Target, a DUF433 domain-containing protein from Archaea: MVLLPGYKWLEVVPGRRGGRPTVKGTRITVDDILEALANGWSVEEVADNYRIPIEAVYEALRYALETLRKVEVVAVESTS

Starting antibody Fv, numbered sequentially along each chain: VH: QVQLQQPGAELVKPGASVKLSCKASGYTSTDYSFHWVKQRPGHGLEWIGEIDPADLNTNYNEKIQKKATLTADKSSSTAFMQLSSLTSEDSAVYYCARVNVYSNDQVWGAGTTVTVSS VL: DILLTQSPAILSVSPGERVSFSCRASQSILELLHWYQQRTNGSPRLLIKYAKKSASGIPSRFSGSGSGTDFTLSINSVESEDIANYYCQQTWTIHSTFGSGTKLEIK

Computed backbone of the complex, before any changes:
């Protein structure tokens, strides 16, 4: 298990879902949560249907936002 | 109806330590976390930290001089906060709250007034 | 740390008036903003969770709005028992923070 500093509901377990971050103790990935929200589920519906804390859904969103910001910085720096 | 019991007051000397308790009356499941909040007289609320009684995992307010150690006893449904190296700036009311991790429903204690006096 | 700025520090209103409390975050916190009431000598009481959702048992005159950085708590018709301090709290990061508070007074 790989720790994700700054996240209390997310973990990385080698071999689980290809090493993607999942909600602690589950196989539910950050990607699964984003897809459900994009399909129109509310945060509450995601939490209820996956049986995860509401805070875990919001933490997945924060992880996605922070990850996206890192990608944008890398793309700007690689133009030459 | 669940209530959180906190001692009303603690009088302590500078440099000493104190261990504050927060006991849930009635049965509590592992679906709750305990949070601690400080309030100095005439001031607002300051989050200290939290403890998950199921796995005893803790998170602390690391920006404030680390004064607190959080523990819990599942069998007695009691959360504890030990404050060390007390100064007059630690004189405050200390609240505990029990927060449901799924619904965010909360129960608050009445608070313990800690007075640090020489 | 995420700074929550509450304004004004004091609101004075007459009974029956509509009042609004402002909370501004130093960065986006999506909807992870919660509102509390604290009466003199009382414990904090959760009023609104996740910016807009009423907590259990809270009178309907309390409502919340906002997202991102700007948040509002409203009381549509102030009653005398609403005299209290009101605090916002963010839980976007593990290190939670509270605003400085707004005191509600009756003229």
């Amino acid at each position: 298990m790989v720790l994700l500093p700054g996240y209390k509901w997310l973990e990385v377990v080698p071999g689980r879902r290809g090493g993607r971050p999942t909600v602690k103790g589950t196989r539910i990935t950050v990607d699964d949560i984003l897809e459900a929200l994009a399909n129109g589920w509310s945060v509450e519906e995601v939490a209820d249907n996956y049986r995860i804390p509401i805070e875990a859904v919001y933490e997945a969103l924060r992880y996605a936002l922070e990850t996206l910001r890192k990608v944008e910085v890398v793309a700007v720096e690689s133009t030459s | 109806q669940v209530q959180l019991q906190q001692p009303g007051a603690e009088l302590v000397k500078p440099g000493a330590s104190v261990k504050l308790s927060c006991k849930a009356s009635g049965y509590t499941s592992t679906d709750y976390s305990f949070h601690w909040v400080k309030q100095r007289p005439g001031h607002g609320l300051e989050w200290i930290g939290e403890i998950d009684p199921a796995d005893l995992n803790t998170n602390y307010n690391e920006k404030i001089q680390k004064k607190a150690t959080l523990t819990a006893d599942k069998s007695s449904s009691t959360a504890f906060m030990q404050l060390s190296s007390l100064t007059s700036e630690d004189s405050a009311v200390y609240y505990c709250a029990r927060v449901n991790v799924y619904s965010n429903d909360q129960v608050w204690g009445a608070g313990t007034t800690v007075t640090v006096s020489s | 740390d995420i700074l929550l700025t509450q304004s004004p520090a004091i609101l004075s209103v007459s009974p029956g008036e509509r009042v609004s409390f402002s909370c501004r975050a130093s960065q986006s916190i999506l909807e992870l903003l919660h509102w509390y009431q604290q009466r003199t000598n009382g414990s904090p009481r959760l009023l609104i969770k996740y910016a807009k959702k009423s907590a259990s048992g809270i009178p309907s005159r309390f409502s919340g709005s906002g997202s991102g950085t700007d948040f509002t708590l409203s009381i549509n018709s102030v009653e005398s028992e609403d005299i209290a301090n009101y605090y916002c709290q963010q839980t976007w990061t593990i290190h939670s923070t509270f605003g400085s508070g707004t005191k509600l007074e009756i003229k």

All structures and effects described here are computed, from models assessed at the binding interface, and none is measured.

## Heavy 101 and light 93

Q: What do heavy Val101Ile and light Thr93Val do to the starting design?

A: They are predicted to boost binding, and this mutant becomes the reference, the design against which mutants are compared. Ile101 keeps valine's contact with target Trp9, while Val93 rests against target Arg62, where threonine had no steady partner. Added nonpolar contact may explain the gain, but neither mutation is tested alone.

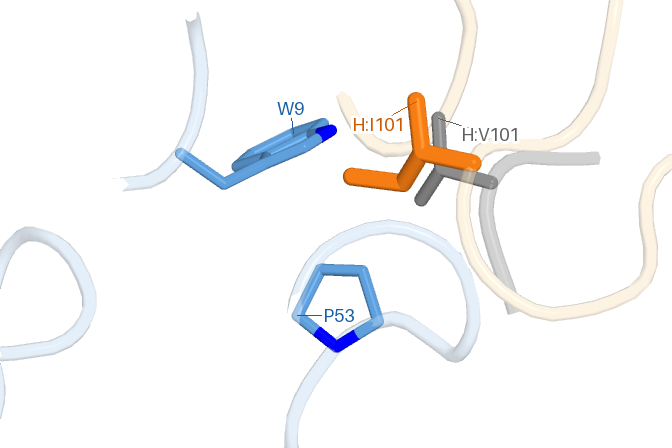
Heavy Val101Ile near target Trp9 and Pro53, with the old side chain gray, the new one orange and target residues blue. In every panel, a dashed line is a polar contact in that particular model; the discussion ignores those that don't recur across predictions.

## Glutamine at light 32

Q: How does light Leu32Gln fare?

A: The modelled interaction gets much weaker. Leucine in CDR-L1 lies against target Tyr58, but with glutamine the complex cannot be modelled reliably. A long, polar side chain may sit poorly beside that ring.

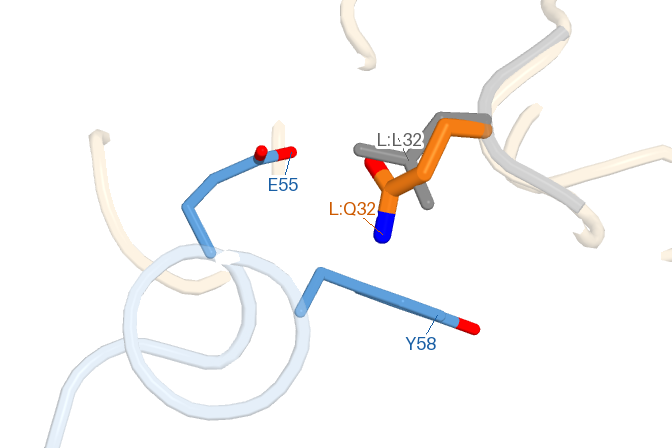
Light Leu32Gln overlaid on the reference pose, with target Glu55 and Tyr58.

## Threonine at light 32

Q: What about light Leu32Thr?

A: It is predicted to boost binding and is carried forward. Threonine still meets target Tyr58, and light Leu30 now does too. The smaller side chain may let the loop settle around the ring. The gain comes even though light Glu31 loses its hydrogen bond to Tyr58, and light Tyr50 its hydrogen bond and packing with target Glu55.

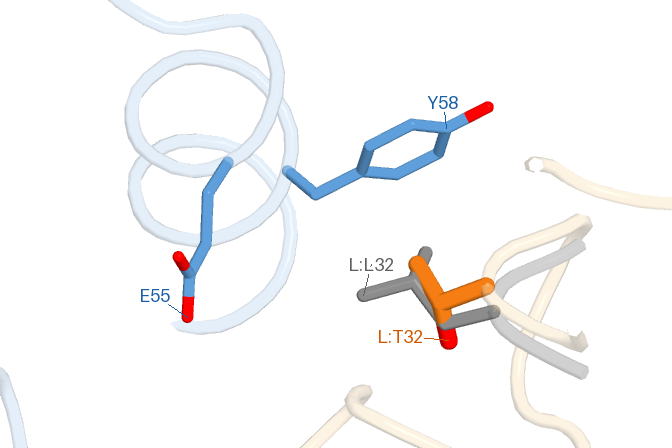
Light Leu32Thr with target Glu55 and Tyr58.

## Heavy 33 and 103

Q: What follows from heavy Ser33Asp/Ser103His?

A: The modelled interaction gets weaker, so the reference stands. Neither serine has a steady target contact, nor does His103, while Asp33 gains a salt bridge to target Lys8. The contacts do not explain the decline, though heavy Glu50 already pairs with that lysine and another acid may add little.

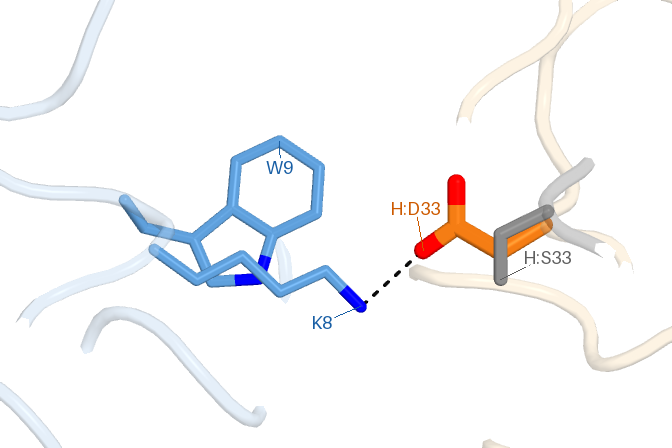
Heavy Ser33Asp with target Lys8 and Trp9.

## Heavy 104 and light 31, 32 and 53

Q: What happens with heavy Asn104Tyr and light Glu31Gly/Thr32Leu/Lys53Thr?

A: Predicted binding diminishes sharply. Thr53 gives up lysine's salt bridge and packing with target Glu44, a plausible cost. Leu32 still meets target Tyr58, but its return undoes the earlier favorable mutation, and light Leu30 leaves the ring. Gly31, like the glutamate, only grazes Tyr58, and Tyr104 adds just a faint contact with target Glu55.

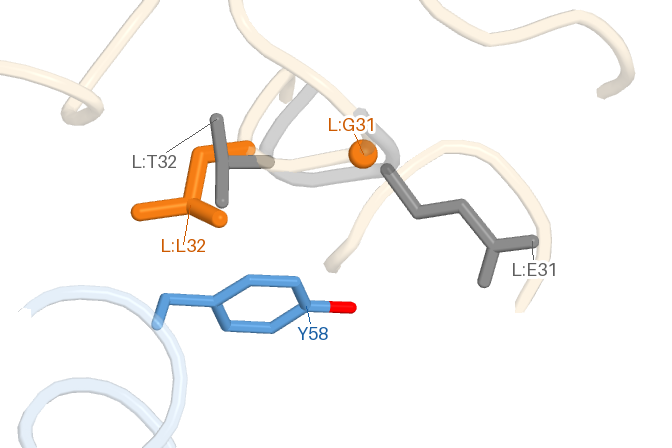
Light Glu31Gly/Thr32Leu with target Tyr58.

## Light 32, 50, 91 and 93

Q: How does light Thr32Glu/Tyr50Phe/Thr91Lys/Val93Gln compare?

A: Its modelled interaction is far weaker, with no dependable binding arrangement. In the reference, Thr32 meets target Tyr58, Tyr50 covers Ile54 and Tyr58, Thr91 brushes Glu55, and Val93 meets Arg62. Glu32 recalls the long, polar glutamine tried there, but any of these mutations could contribute.

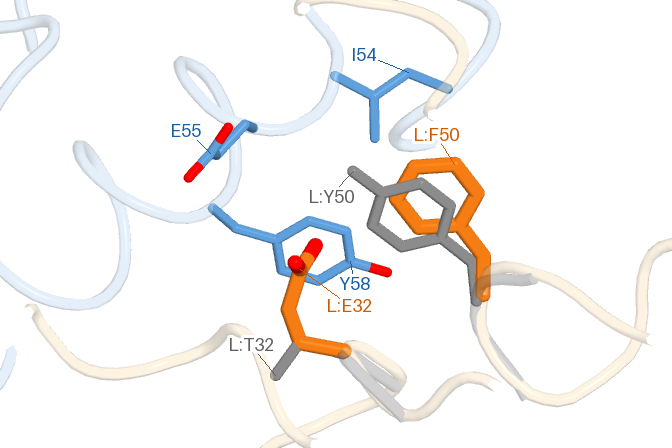
Light Thr32Glu/Tyr50Phe overlaid on the reference pose, with target Ile54, Glu55 and Tyr58.

## Heavy 101 and light 92

Q: What is the effect of heavy Ile101Leu with light Trp92Phe?

A: The pair is predicted to diminish binding. Leu101 keeps target Trp9 but loses the Pro53 contact that isoleucine makes in the reference. Phe92 retains its packing and backbone hydrogen bond with target Arg62, but lacks tryptophan's reach to Tyr58 and Leu65. Light Leu30 picks up Leu65, apparently too little to compensate.

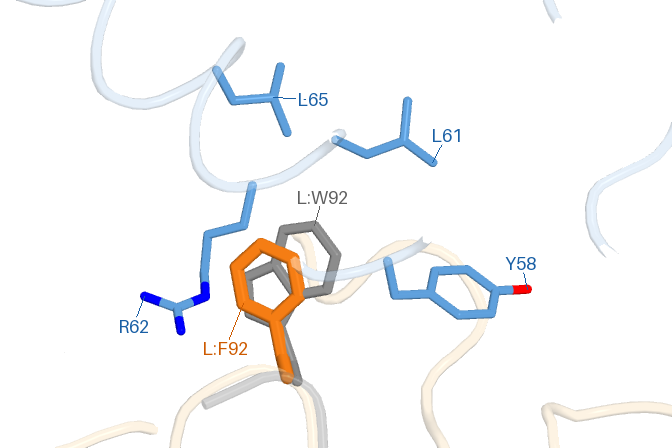
Light Trp92Phe with target Tyr58, Leu61, Arg62 and Leu65.

## Heavy 55 and 102, light 53 and 92

Q: What comes of heavy Asp55Met/Tyr102Asp with light Lys53Asp/Trp92Leu?

A: The modelled interaction weakens greatly, and the antibody's placement becomes uncertain. Met55 cannot replace aspartate's salt bridge to target Lys24, and Asp53 puts an acid where lysine paired with target Glu44. The rings covering target Ile52 and Pro53 (Tyr102) and Tyr58, Arg62 and Leu65 (Trp92) also go, so no single cause stands out.

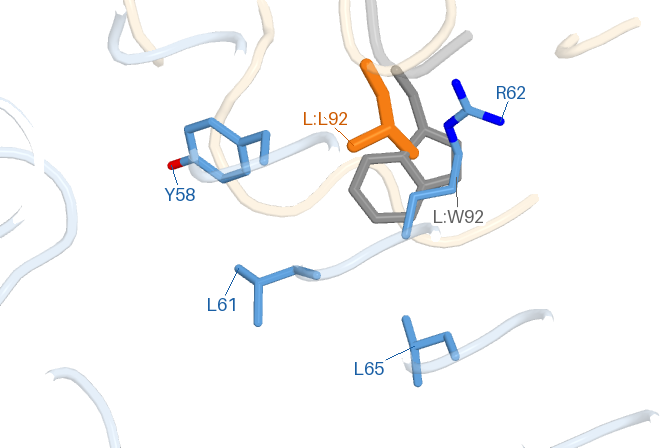
Light Trp92Leu overlaid on the reference pose, with target Tyr58, Leu61, Arg62 and Leu65.

## Heavy 102 and light 31, 32 and 93

Q: Where do heavy Tyr102Trp and light Glu31Asp/Thr32Glu/Val93Thr lead?

A: To a large drop in predicted binding, without a trustworthy model of the complex. Tryptophan may be too bulky for tyrosine's place on target Ile52 and Pro53. However, Glu32 again puts a long, polar side chain by target Tyr58, Asp31 alters a marginal contact there, and Thr93 replaces the valine touching target Arg62.

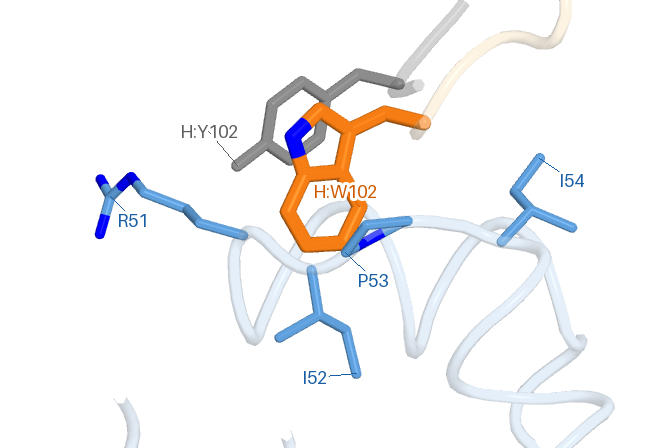
Heavy Tyr102Trp overlaid on the reference pose, with target Arg51, Ile52, Pro53 and Ile54.

## Heavy 52, 53, 57 and 102

Q: What does heavy Asp52Ile/Pro53Phe/Asn57Arg/Tyr102Phe do?

A: The modelled interaction gets stronger, making this the new reference. None of the replaced CDR-H2 residues had a steady target contact. Now heavy Ile52 lies against target Trp9, and Arg57 hydrogen-bonds to the backbone of target Lys8 while resting along Lys24. Phe53 stays out of steady contact, and Phe102 keeps target Ile52 and Pro53. The new CDR-H2 contacts are a plausible but unisolated cause.

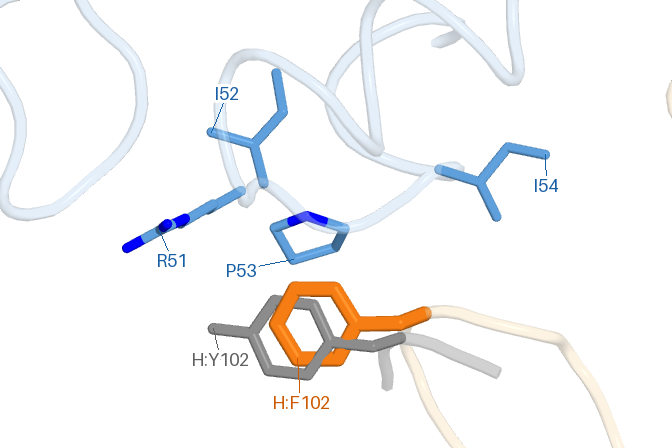
Heavy Tyr102Phe with target Arg51, Ile52, Pro53 and Ile54.

## Heavy 50 and 102, light 91 and 94

Q: How about heavy Glu50Ile/Phe102Ser with light Thr91Asn/Ile94Met?

A: This mutant is predicted to diminish binding severely, and its position on the target is unresolved. Ile50 cannot form glutamate's salt bridge to target Lys8, and Ser102 lacks the ring that covered target Ile52 and Pro53. Met94 replaces an isoleucine lying along target Gly6, Tyr7 and Lys8, and Asn91 a threonine skimming Glu55. Their shares cannot be separated.

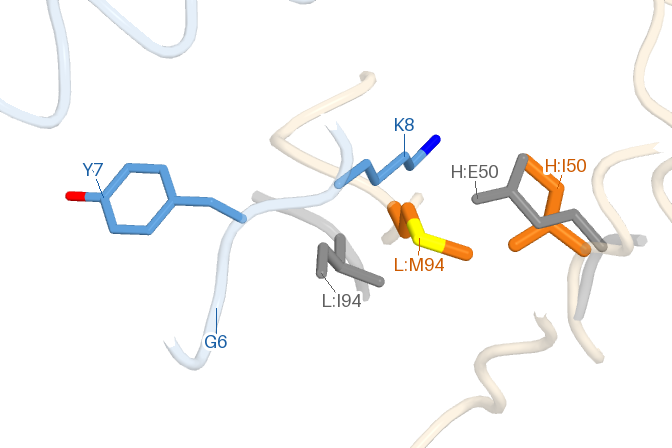
Heavy Glu50Ile and light Ile94Met overlaid on the reference pose, with target Gly6, Tyr7 and Lys8.

## Heavy 102 and light 50

Q: What changes with heavy Phe102Asn and light Tyr50Ile?

A: The modelled interaction gets weaker. Asn102 only skims target Ile52, Pro53 and Ile54, whereas phenylalanine sat firmly against Ile52 and Pro53. Light Ile50 keeps target Ile54 and Tyr58, so losing the ring at heavy 102 seems the likelier cost. Heavy Arg57 also comes close to the like charge of target Lys24.

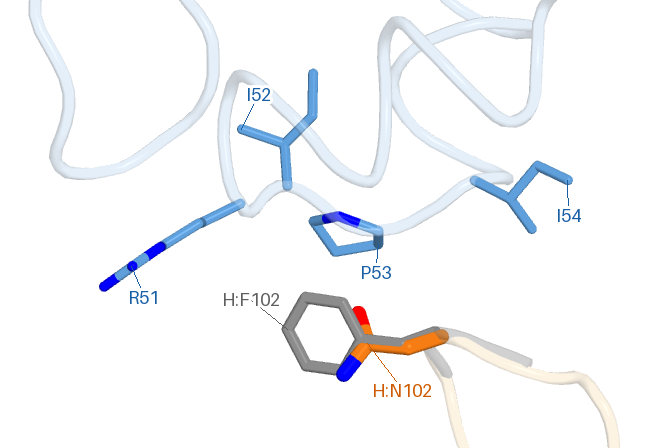
Heavy Phe102Asn with target Arg51, Ile52, Pro53 and Ile54.

## Position 50 of both chains

Q: What results from heavy Glu50Thr with light Tyr50Arg?

A: Predicted binding falls steeply, and no credible pose emerges. Threonine lacks the charge that paired with target Lys8, while arginine brings a charge to where tyrosine covered target Ile54 and Tyr58. Either could be responsible.

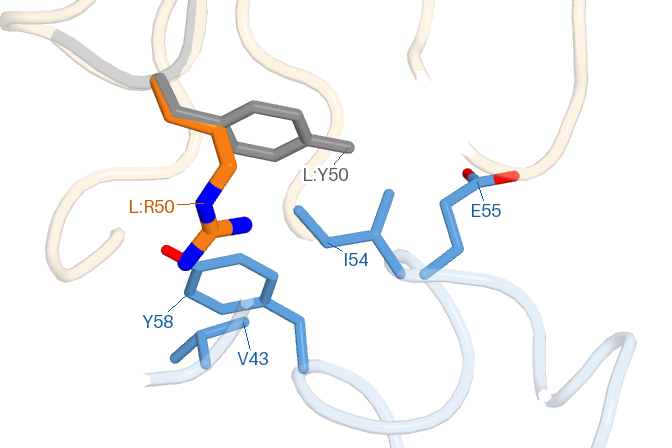
Light Tyr50Arg overlaid on the reference pose, with target Val43, Ile54, Glu55 and Tyr58.

## Heavy 50 and 102, light 30 and 50

Q: How do heavy Glu50Asp/Phe102Arg and light Leu30His/Tyr50Phe perform?

A: The modelled interaction gets much weaker. Arg102 leaves target Ile52 and Pro53 for Arg51, where repulsion is likely, and heavy Arg57 nears the positive charge of target Lys24. Asp50 keeps the salt bridge to target Lys8 but not the packing, while His30 retains target Leu61 and Phe50 retains Ile54 and Tyr58. New contacts from heavy Ile101 to the target Ile54 backbone and from light Glu31 to Tyr58 do not make up the loss.

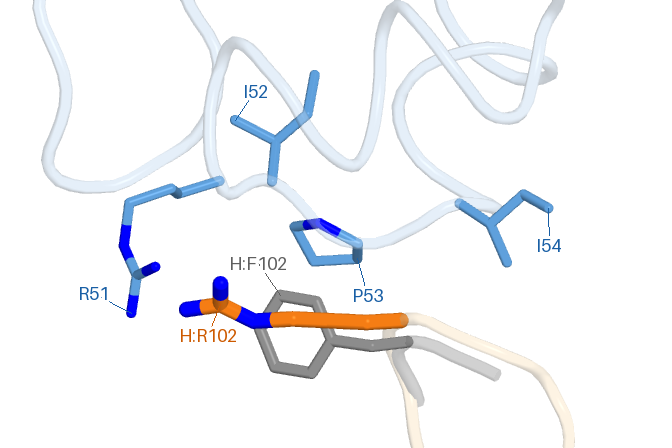
Heavy Phe102Arg with target Arg51, Ile52, Pro53 and Ile54.

## Aspartate at light 31

Q: What does light Glu31Asp do alone?

A: Predicted binding is essentially unchanged, and the reference stays. Aspartate touches and hydrogen-bonds to target Tyr58, which glutamate only grazed, and heavy Ile101 gains a backbone hydrogen bond with target Ile54. Heavy Arg57 approaching target Lys24 may offset these gains.

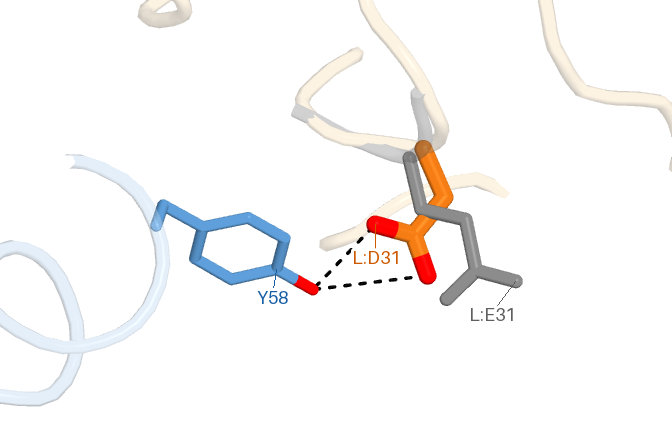
Light Glu31Asp with target Tyr58.

## Heavy 57 and 102

Q: What is the outcome of heavy Arg57Gln/Phe102Tyr?

A: The modelled interaction stays about level, so the mutations are not kept. Gln57 trades arginine's contacts with the target Lys8 backbone and Lys24 for a hydrogen bond to Lys24. Tyr102 covers target Ile52 and Pro53 as phenylalanine does, suggesting that the ring matters more than the hydroxyl.

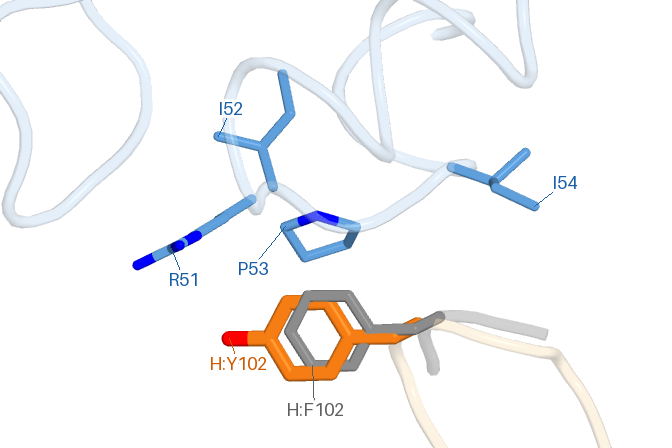
Heavy Phe102Tyr with target Arg51, Ile52, Pro53 and Ile54.

## What this target wants

The best design carries heavy Asp52Ile/Pro53Phe/Asn57Arg/Val101Ile/Tyr102Phe and light Leu32Thr/Thr93Val. Its interface is confidently modelled, and it is predicted to bind far better than the start.

Final sequence: VH: QVQLQQPGAELVKPGASVKLSCKASGYTSTDYSFHWVKQRPGHGLEWIGEIIFADLRTNYNEKIQKKATLTADKSSSTAFMQLSSLTSEDSAVYYCARVNIFSNDQVWGAGTTVTVSS VL: DILLTQSPAILSVSPGERVSFSCRASQSILETLHWYQQRTNGSPRLLIKYAKKSASGIPSRFSGSGSGTDFTLSINSVESEDIANYYCQQTWVIHSTFGSGTKLEIK

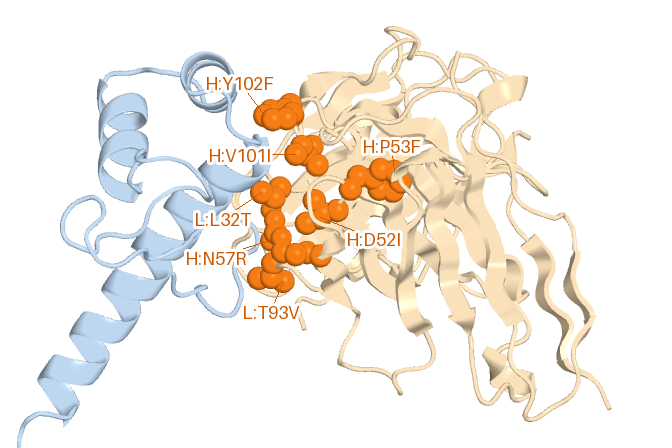
The final complex, with the target pale blue, the antibody pale orange and side chains that differ from the start as orange spheres.

On the heavy chain, the predictions favor isoleucines at 52 and 101 against target Trp9, phenylalanine or tyrosine at 102 over target Ile52 and Pro53, and glutamate at 50 paired with target Lys8. Arginine or glutamine at 57 can offer a hydrogen bond.

On the light chain, they favor a compact threonine at 32 and tyrosine at 50 around target Tyr58, lysine at 53 opposite target Glu44, and tryptophan at 92 across target Arg62 and Leu65. Nonpolar Leu30, Val93 and Ile94 cover target Leu61, Arg62 and the Gly6 to Lys8 loop, respectively.

The predictions disfavor long, polar side chains at light 32. On the less direct evidence of combined mutations, they also disfavor shrinking light Trp92, putting small polar or charged residues at heavy 102, and removing the salt bridges to target Lys8 or Glu44. An extra hydrogen bond or salt bridge does not by itself ensure stronger predicted binding.